The surface covered by this nanobody lay mainly along the helices of a type II toxin-antitoxin system RelE/ParE family toxin from an unclassified Flavobacterium, with a short stretch of strand alongside. It mixed aromatic and aliphatic side chains with charged ones. All structures and outcomes described here were computed, and none rests on a measured affinity.

Target sequence: MKIKFSKIAQLEYEEIIYYLYDNFGKEKATKFSDLLKQNLKQVKQFPESFSFFQNTDKRKFMVNPYITVIYYVNKDLECVEILNFWFNRSNPEVLLQHL

Starting nanobody sequence: QVQLVESGGGLVQAGGSLRLSCAASGRTSSLDAMGWFRQAQGKEREFVATITWITGSTYYTNSVKGRFTISRDDATNTVYLQMNSLKPEDTAIYYCAARDFSSRRNPRDESAYDYWGQGTQVTVSS

Computed backbone of the complex, before any changes:
Amino acid sequence: MKIKFSKIAQLEYEEIIYYLYDNFGKEKATKFSDLLKQNLKQVKQFPESFSFFQNTDKRKFMVNPYITVIYYVNKDLECVEILNFWFNRSNPEVLLQHL
Amino acid sequence: QVQLVESGGGLVQAGGSLRLSCAASGRTSSLDAMGWFRQAQGKEREFVATITWITGSTYYTNSVKGRFTISRDDATNTVYLQMNSLKPEDTAIYYCAARDFSSRRNPRDESAYDYWGQGTQVTVSS
């Protein structure tokens, strides 16, 4: 299946990468990107392998303990749509240290 | 470091097509975007197109929109520029450029790019 990012997901990804680069340097941004690539590879091969997001037809996977990706499997278009990055807001500064 | 190697340039008549390739090698795991700039004789190098690696977002200079298409192949760390409906004013040396992770730098500025290829000549005859 193909992977497509929503406009909002593109912006959210860029904000995460900019924040990581600016505050923690290139290596932390690279680690996040590498974890996301691994998840996207799995979703591309096995689109329905991750659990549903709440009571919706959307699915989710965690990139790390603090960031979850929400996606939709569009079977008619044979496409996985990456919709949002979801942030755990309970402790954002601790979150960013562990990214 | 990252090395960029362009190919696919050449001579073509107006209205024709060419496909440029740029293969990245070396420490490519941190690349965030790859794109194309061009320099006509006697002019400054100008932005043509770029594509982001993770999200696949594309950017084009206005003069090539609808004629040029940028694409990528993650498996080979290669970007392509499909150039259709070529015009004599597209004649230039085309340079592949790549950057490490997204910064807030303007992707249309050459200062946003960390790695550069040697260039490939595209000549469009009338």

Numbering is sequential along each chain and follows no antibody scheme. At the start, the nanobody's CDR1 reached target Lys37, while CDR2 lay against target Phe5, Gln10, Tyr13 and Lys37. CDR3 covered target residues between Ile17 and Ser33. Every substitution was made in the nanobody, always on the incumbent, meaning the best design so far.

The first design changed isoleucine 54 to glutamate in CDR2, where Ile54 had rested against target Tyr13 and Lys37. Predicted binding was far weaker, and no reliable pose emerged. Although glutamate can pair with lysine, the likely problem was a charge placed where nonpolar contact was needed.

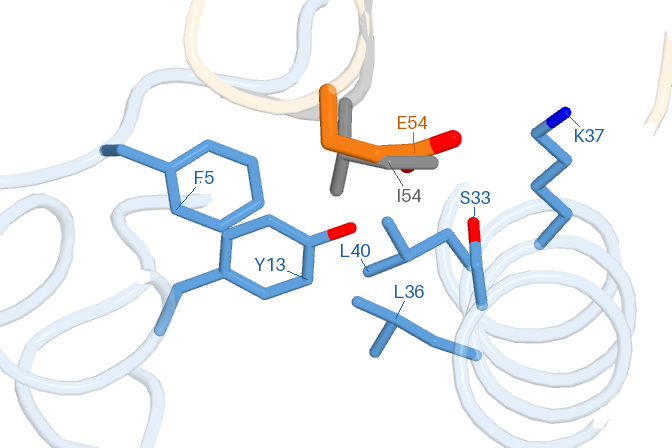
Isoleucine 54 to glutamate, with the old side chain gray, the new one orange, and target residues including Tyr13 and Lys37 blue. Here and below, any dashes link polar atoms that lie close in one sampled model; the description keeps to bonds found in a majority of the models.

The next design combined serine 29 to glycine, threonine 55 to lysine and serine 102 to alanine. The Ser29 backbone had hydrogen-bonded to target Lys37, Thr55 had packed against target Phe5, Gln10 and Tyr13, and Ser102 had grazed target Tyr18 and Tyr21. The set was predicted to diminish binding sharply. The nanobody could not be placed with confidence. Lysine may have suited the aromatic patch poorly, but its effect was not isolated.

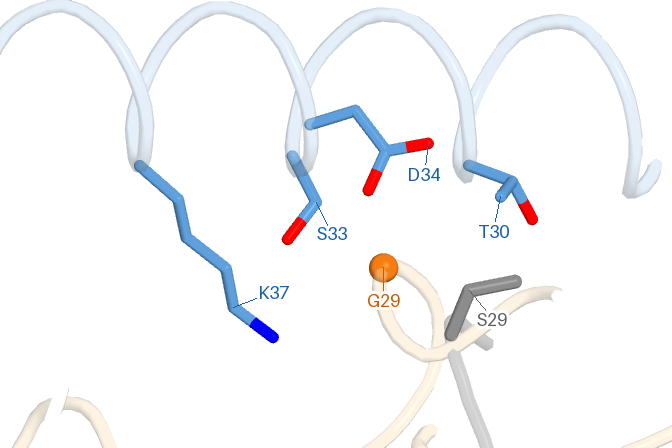
Serine 29 to glycine, near target Thr30, Asp34 and Lys37.

Threonine 52 to asparagine altered a CDR2 residue with no steady target contact. The predicted effect was negative. Asn52 also stayed off the target, but CDR3 contacts shifted: Ser102 gained packing against target Tyr21, while Asp100 and Phe101 lost theirs against target Lys26 and Ser33, respectively. This suggested an indirect effect on how the loops sat.

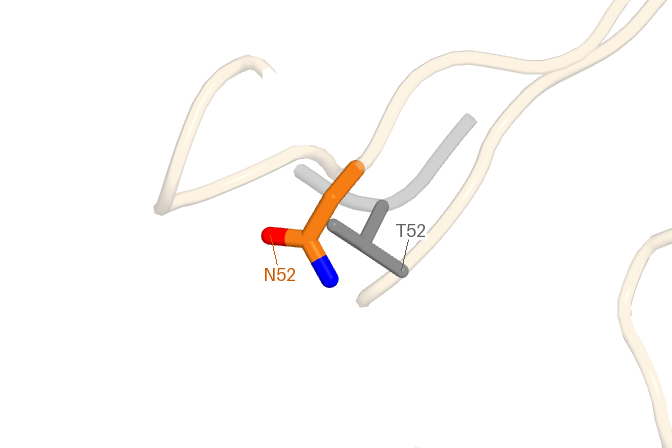
Threonine 52 to asparagine, with no target residue close enough to draw.

Serine 57 to asparagine, serine 102 to lysine and arginine 104 to leucine came together. Ser57 had hydrogen-bonded to target Gln10, and Ser102 had brushed target Tyr18 and Tyr21. Arg104 had lain against target Tyr18 and formed a salt bridge with target Asp22. Predicted binding was much weaker, with no dependable pose. Leucine cannot keep that salt bridge, a plausible cost, though the other substitutions may have contributed.

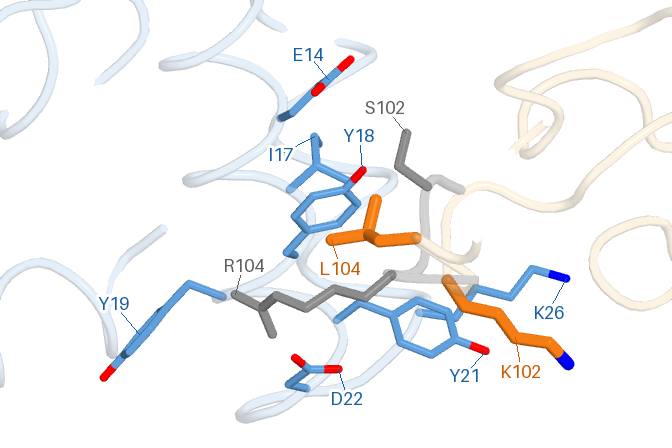
Arginine 104 to leucine and serine 102 to lysine, laid onto the earlier pose near target Tyr18, Tyr21 and Asp22.

Threonine 55 to phenylalanine was paired with serine 111 to aspartate. Thr55 had contacted target Phe5, Gln10 and Tyr13, whereas Ser111 in CDR3 had no regular partner. The pair was predicted to weaken binding greatly. No trustworthy pose remained, so contacts could not show which substitution mattered.

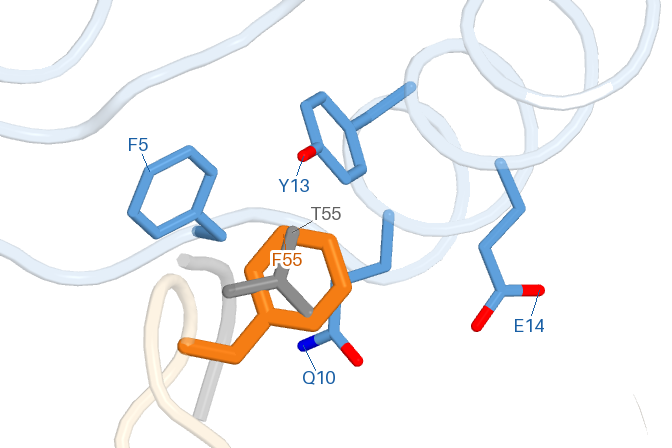
Threonine 55 to phenylalanine, beside target Phe5, Gln10 and Tyr13.

Another design joined threonine 52 to asparagine, threonine 55 to phenylalanine and phenylalanine 101 to isoleucine. Thr52 had no steady contact, and Thr55 had met target Phe5, Gln10 and Tyr13. Phe101 in CDR3 had spanned target Ile17, Tyr21, Ala29, Thr30 and Ser33. Predicted binding was stronger, and all three substitutions entered the incumbent.

Phe55 kept threonine's partners, while Ile101 covered only target Ile17 and Ala29. Ser102 settled against target Tyr21, and Ser57 lost its hydrogen bond to target Gln10. A better hydrophobic fit was possible, but no single substitution could be credited. Asn52 and Phe55 had both appeared in rejected designs, so context apparently mattered.

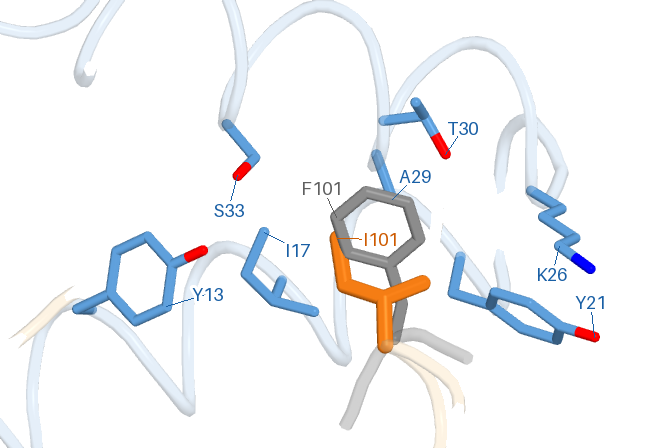
Phenylalanine 101 to isoleucine, among target Ile17, Tyr21, Lys26 and Ala29.

Leucine 31 to valine and aspartate 100 to histidine followed. Leu31 in CDR1 had lightly touched target Lys37, and Asp100 in CDR3 had packed and formed a salt bridge with target Lys26. The predicted effect was strongly negative, and the pose became uncertain. Losing the negative charge opposite that lysine was a likely contributor.

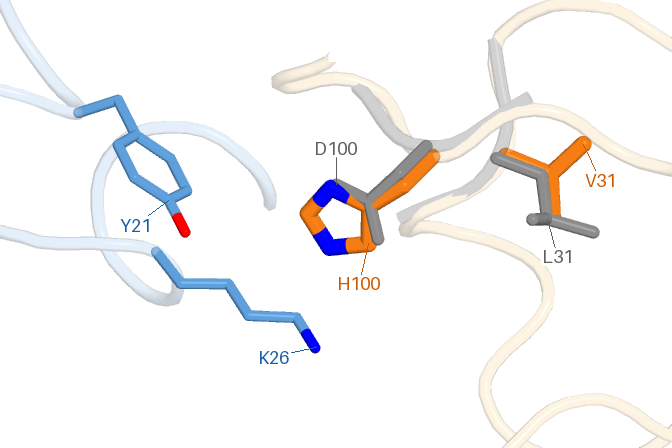
Aspartate 100 to histidine and leucine 31 to valine, with target Tyr21 and Lys26.

Serine 29 to leucine, aspartate 100 to tryptophan and serine 103 to tyrosine each added bulk. Ser29 had skimmed target Thr30, Asp34 and Lys37, Asp100 had paired with target Lys26, and Ser103 had grazed target Tyr18. Together they were predicted to diminish binding.

Leu29 packed against target Asp34 and Lys37, and Tyr103 against target Tyr18, Tyr21 and Asp22, with new hydrogen bonds in both regions. Trp100 still touched target Lys26, but the salt bridge was gone, as was Ser102's packing against target Tyr21. The added contacts apparently did not make up for the losses.

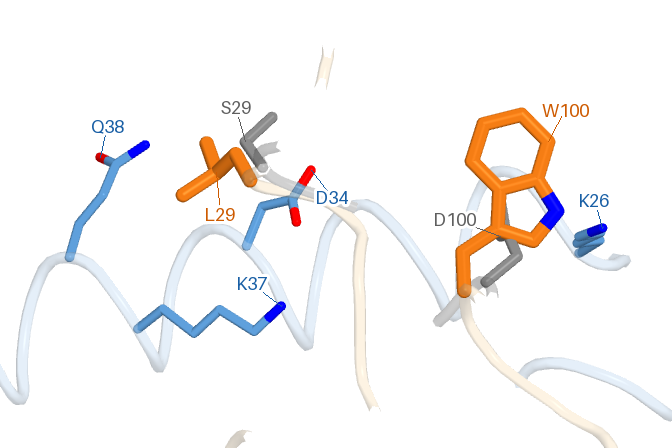
Serine 29 to leucine and aspartate 100 to tryptophan, with the old binder laid onto the new pose near target Lys26, Asp34 and Lys37.

Serine 103 to asparagine changed only the CDR3 residue that had grazed target Tyr18. It was predicted to boost binding and was carried forward. Asn103 made no lasting contact with the target, so the contacts did not explain the gain.

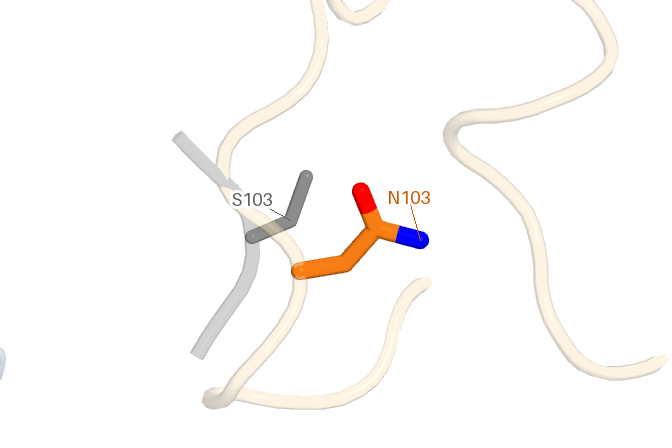
Serine 103 to asparagine, with no target residue in drawing range.

Isoleucine 54 to glutamate, phenylalanine 55 to alanine and aspartate 100 to tyrosine made up the next design. Ile54 and Phe55 had together covered target Phe5, Gln10, Tyr13 and Lys37, and Asp100 had paired with target Lys26. Predicted binding was far weaker, without a credible pose. Glu54 had already been damaging alone, and removing a ring and a salt bridge may have added to the harm.

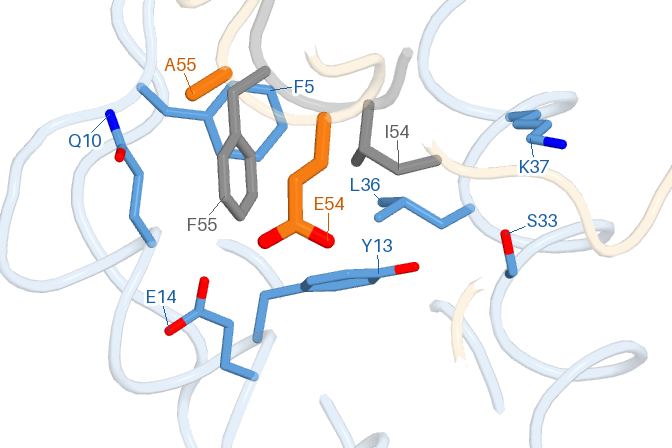
Isoleucine 54 to glutamate and phenylalanine 55 to alanine, laid onto the earlier pose beside target Phe5, Tyr13 and Lys37.

Isoleucine 54 to leucine was then combined with aspartate 100 to tyrosine. Ile54 had leaned on target Tyr13 and Lys37, and Asp100 had bridged to target Lys26. This was predicted to weaken binding severely. Leu54 now met target Phe5 and Tyr13, the Leu31 backbone hydrogen-bonded to target Lys37, and Tyr100 lay against target Lys26 without a charge pair. The altered branching, the missing charge or both could have been responsible.

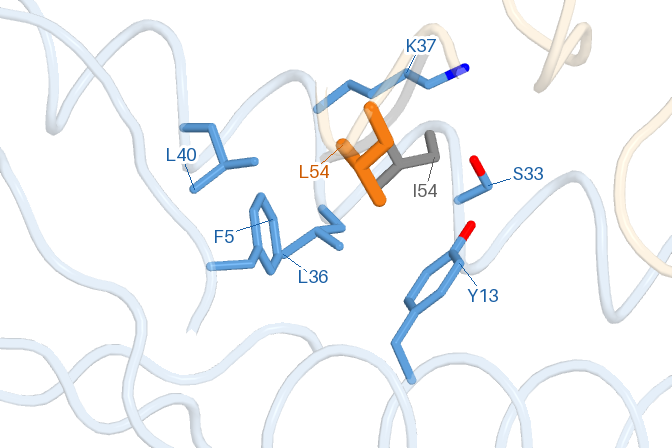
Isoleucine 54 to leucine, among target Phe5, Tyr13, Leu36 and Lys37.

Aspartate 32 to glutamine came with tryptophan 53 to leucine. Asp32 in CDR1 had no consistent partner, and Trp53 in CDR2 had only brushed target Lys37. The predicted effect was positive, making this the incumbent. Neither new residue held a steady contact, but Ile101 gained packing against target Lys26, perhaps through a small adjustment of the loops.

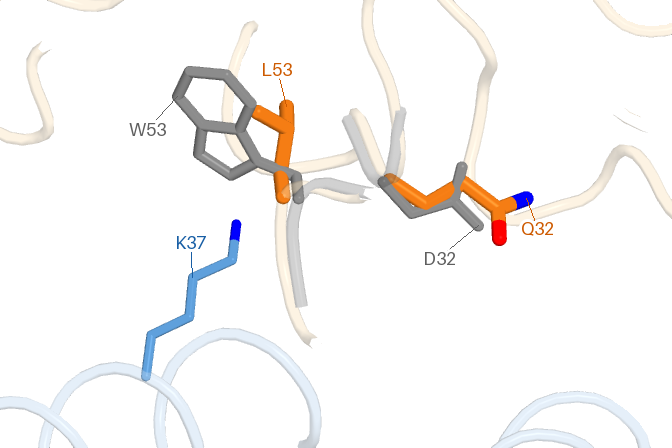
Tryptophan 53 to leucine and aspartate 32 to glutamine, with target Lys37.

Serine 29 to asparagine altered the CDR1 residue that had skimmed target Thr30, Asp34 and Lys37. Predicted binding was essentially unchanged, and the incumbent stayed. Asn29 packed against target Thr30 and Asp34 and hydrogen-bonded to the latter, while nanobody Arg27 gained a salt bridge with target Glu27. Such polar contacts may only have repaid the cost of displacing water.

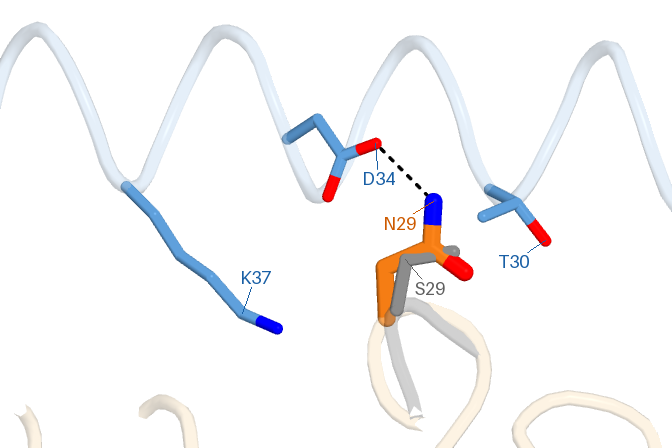
Serine 29 to asparagine, beside target Thr30, Asp34 and Lys37.

Asparagine 106 to serine and alanine 112 to glycine changed CDR3 residues that had no steady target contact. They were predicted to strengthen binding, and both were kept. The new residues also stayed off the target, but Gln32 now hydrogen-bonded to target Tyr13 and Ser33. A change in CDR3 shape or flexibility may have let CDR1 sit more favorably.

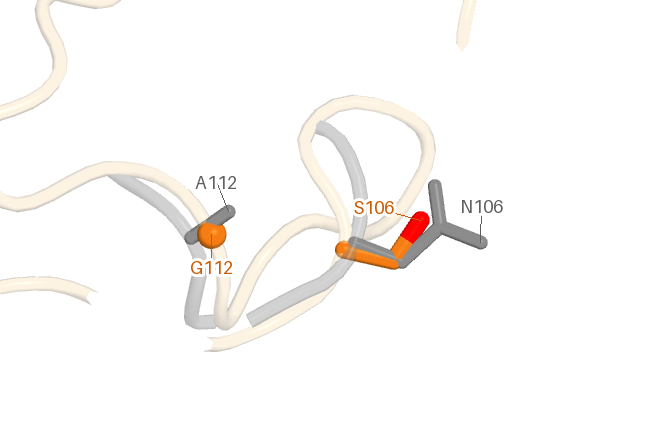
Asparagine 106 to serine and alanine 112 to glycine, with no target residue near enough to show.

Serine 29 to phenylalanine, isoleucine 54 to histidine and serine 102 to threonine involved all three loops. Ser29 had lightly touched target Thr30, Asp34 and Lys37, Ile54 had met target Tyr13 and Lys37, and Ser102 had rested on target Tyr21. The predicted effect was heavily negative, leaving no reliable pose. A polar ring at position 54 was a reasonable suspect, though it was not tested alone.

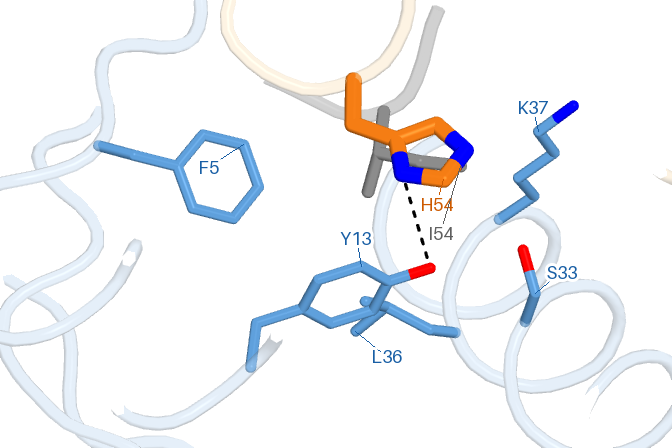
Isoleucine 54 to histidine, near target Phe5, Tyr13 and Lys37.

Glutamine 32 to arginine replaced the residue that had hydrogen-bonded to target Tyr13 and Ser33. Predicted binding was weaker. Arg32 exchanged those bonds for a salt bridge with target Glu14, suggesting that the shorter, neutral amide fitted this site better.

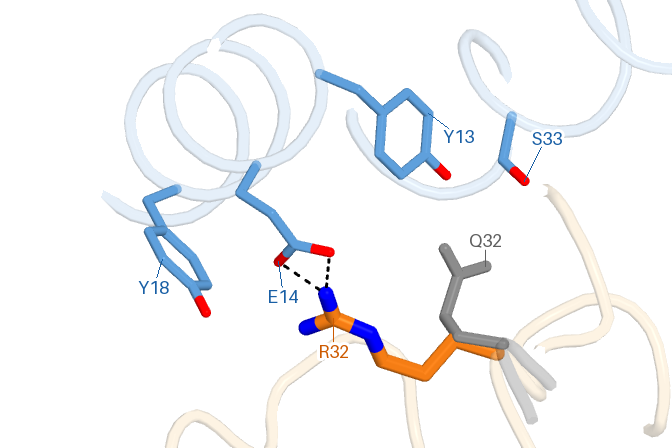
Glutamine 32 to arginine, with target Tyr13, Glu14 and Ser33.

Phenylalanine 55 to glycine changed the residue lying against target Phe5, Gln10 and Tyr13. It was predicted to diminish binding greatly. Gly55 made only glancing contact with target Ile3, Lys4 and Phe5. Ile54 gained contact with target Leu36, but Gln32 lost its hydrogen bonds. Glycine probably left the aromatic patch uncovered and loosened the loop.

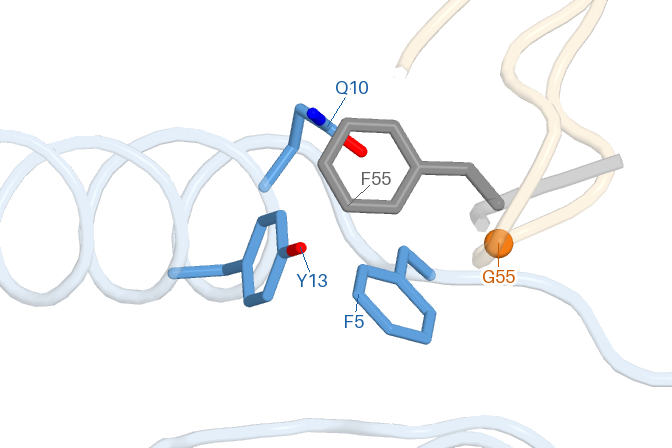
Phenylalanine 55 to glycine, beside target Phe5, Gln10 and Tyr13.

Serine 29 to lysine was paired with phenylalanine 55 to leucine. Ser29 had brushed target Thr30, Asp34 and Lys37, and Phe55 had covered target Phe5, Gln10 and Tyr13. The predicted effect was about neutral, and neither was kept. Lys29 just reached target Thr30, while Leu55 retained phenylalanine's partners. Ile54 added packing against target Ser33 and Leu36, and the Leu53 backbone hydrogen-bonded to target Lys37. Position 55 therefore seemed to need nonpolar bulk more than aromaticity.

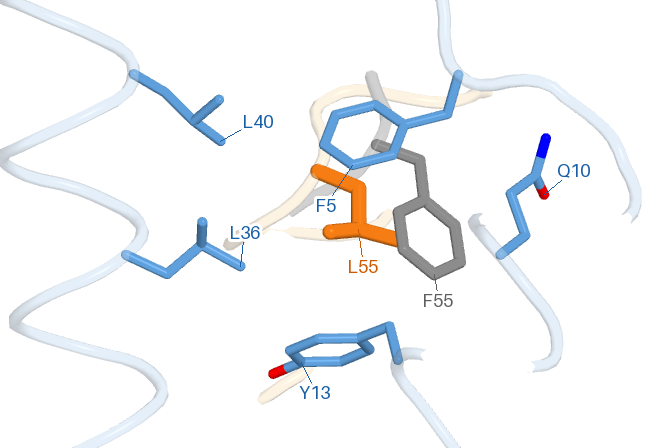
Phenylalanine 55 to leucine, among target Phe5, Gln10, Tyr13 and Leu36.

The best design overall was the incumbent established by asparagine 106 to serine and alanine 112 to glycine. It also carried Gln32, Asn52, Leu53, Phe55, Ile101 and Asn103. Its predicted binding was far stronger than that of the starting nanobody, and its interface was modelled with confidence.

Final nanobody sequence: QVQLVESGGGLVQAGGSLRLSCAASGRTSSLQAMGWFRQAQGKEREFVATINLIFGSTYYTNSVKGRFTISRDDATNTVYLQMNSLKPEDTAIYYCAARDISNRRSPRDESGYDYWGQGTQVTVSS

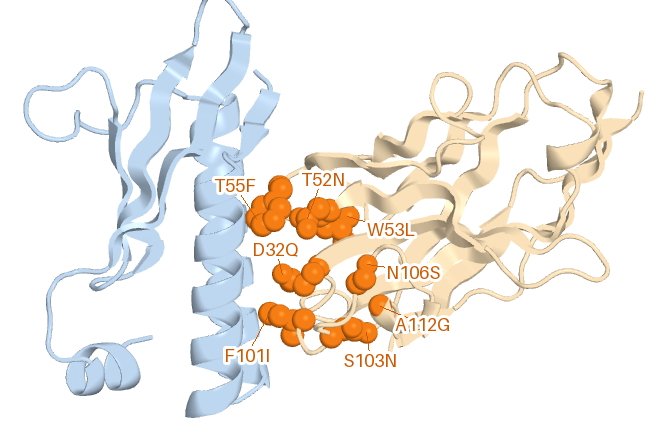
The final complex, with the target pale blue, the binder pale orange, and side chains that differ from the start as orange spheres.

On this target, the predictions favored hydrophobic CDR2 contacts: isoleucine at 54 against target Tyr13 and Lys37, and phenylalanine or leucine at 55 against target Phe5, Gln10 and Tyr13. In CDR3, they favored aspartate at 100 opposite target Lys26 and arginine at 104 against target Tyr18 and Asp22. Between these, Ile101 covered target Ile17, Lys26 and Ala29, and the small Ser102 met target Tyr21, although none of these CDR3 positions was varied alone. Glutamine at 32, bonded to target Tyr13 and Ser33, was preferred to arginine. Framework Asp74 formed a salt bridge with target Lys44, whose value went untested.

The predictions argued against glutamate at 54 and glycine at 55. Every design that replaced Ile54, Asp100 or Arg104 had weaker predicted binding, and extra contacts at position 29 brought no evident benefit. They favored keeping the hydrophobic contacts and charge pairs in place while varying loop residues that made little or no contact with the target.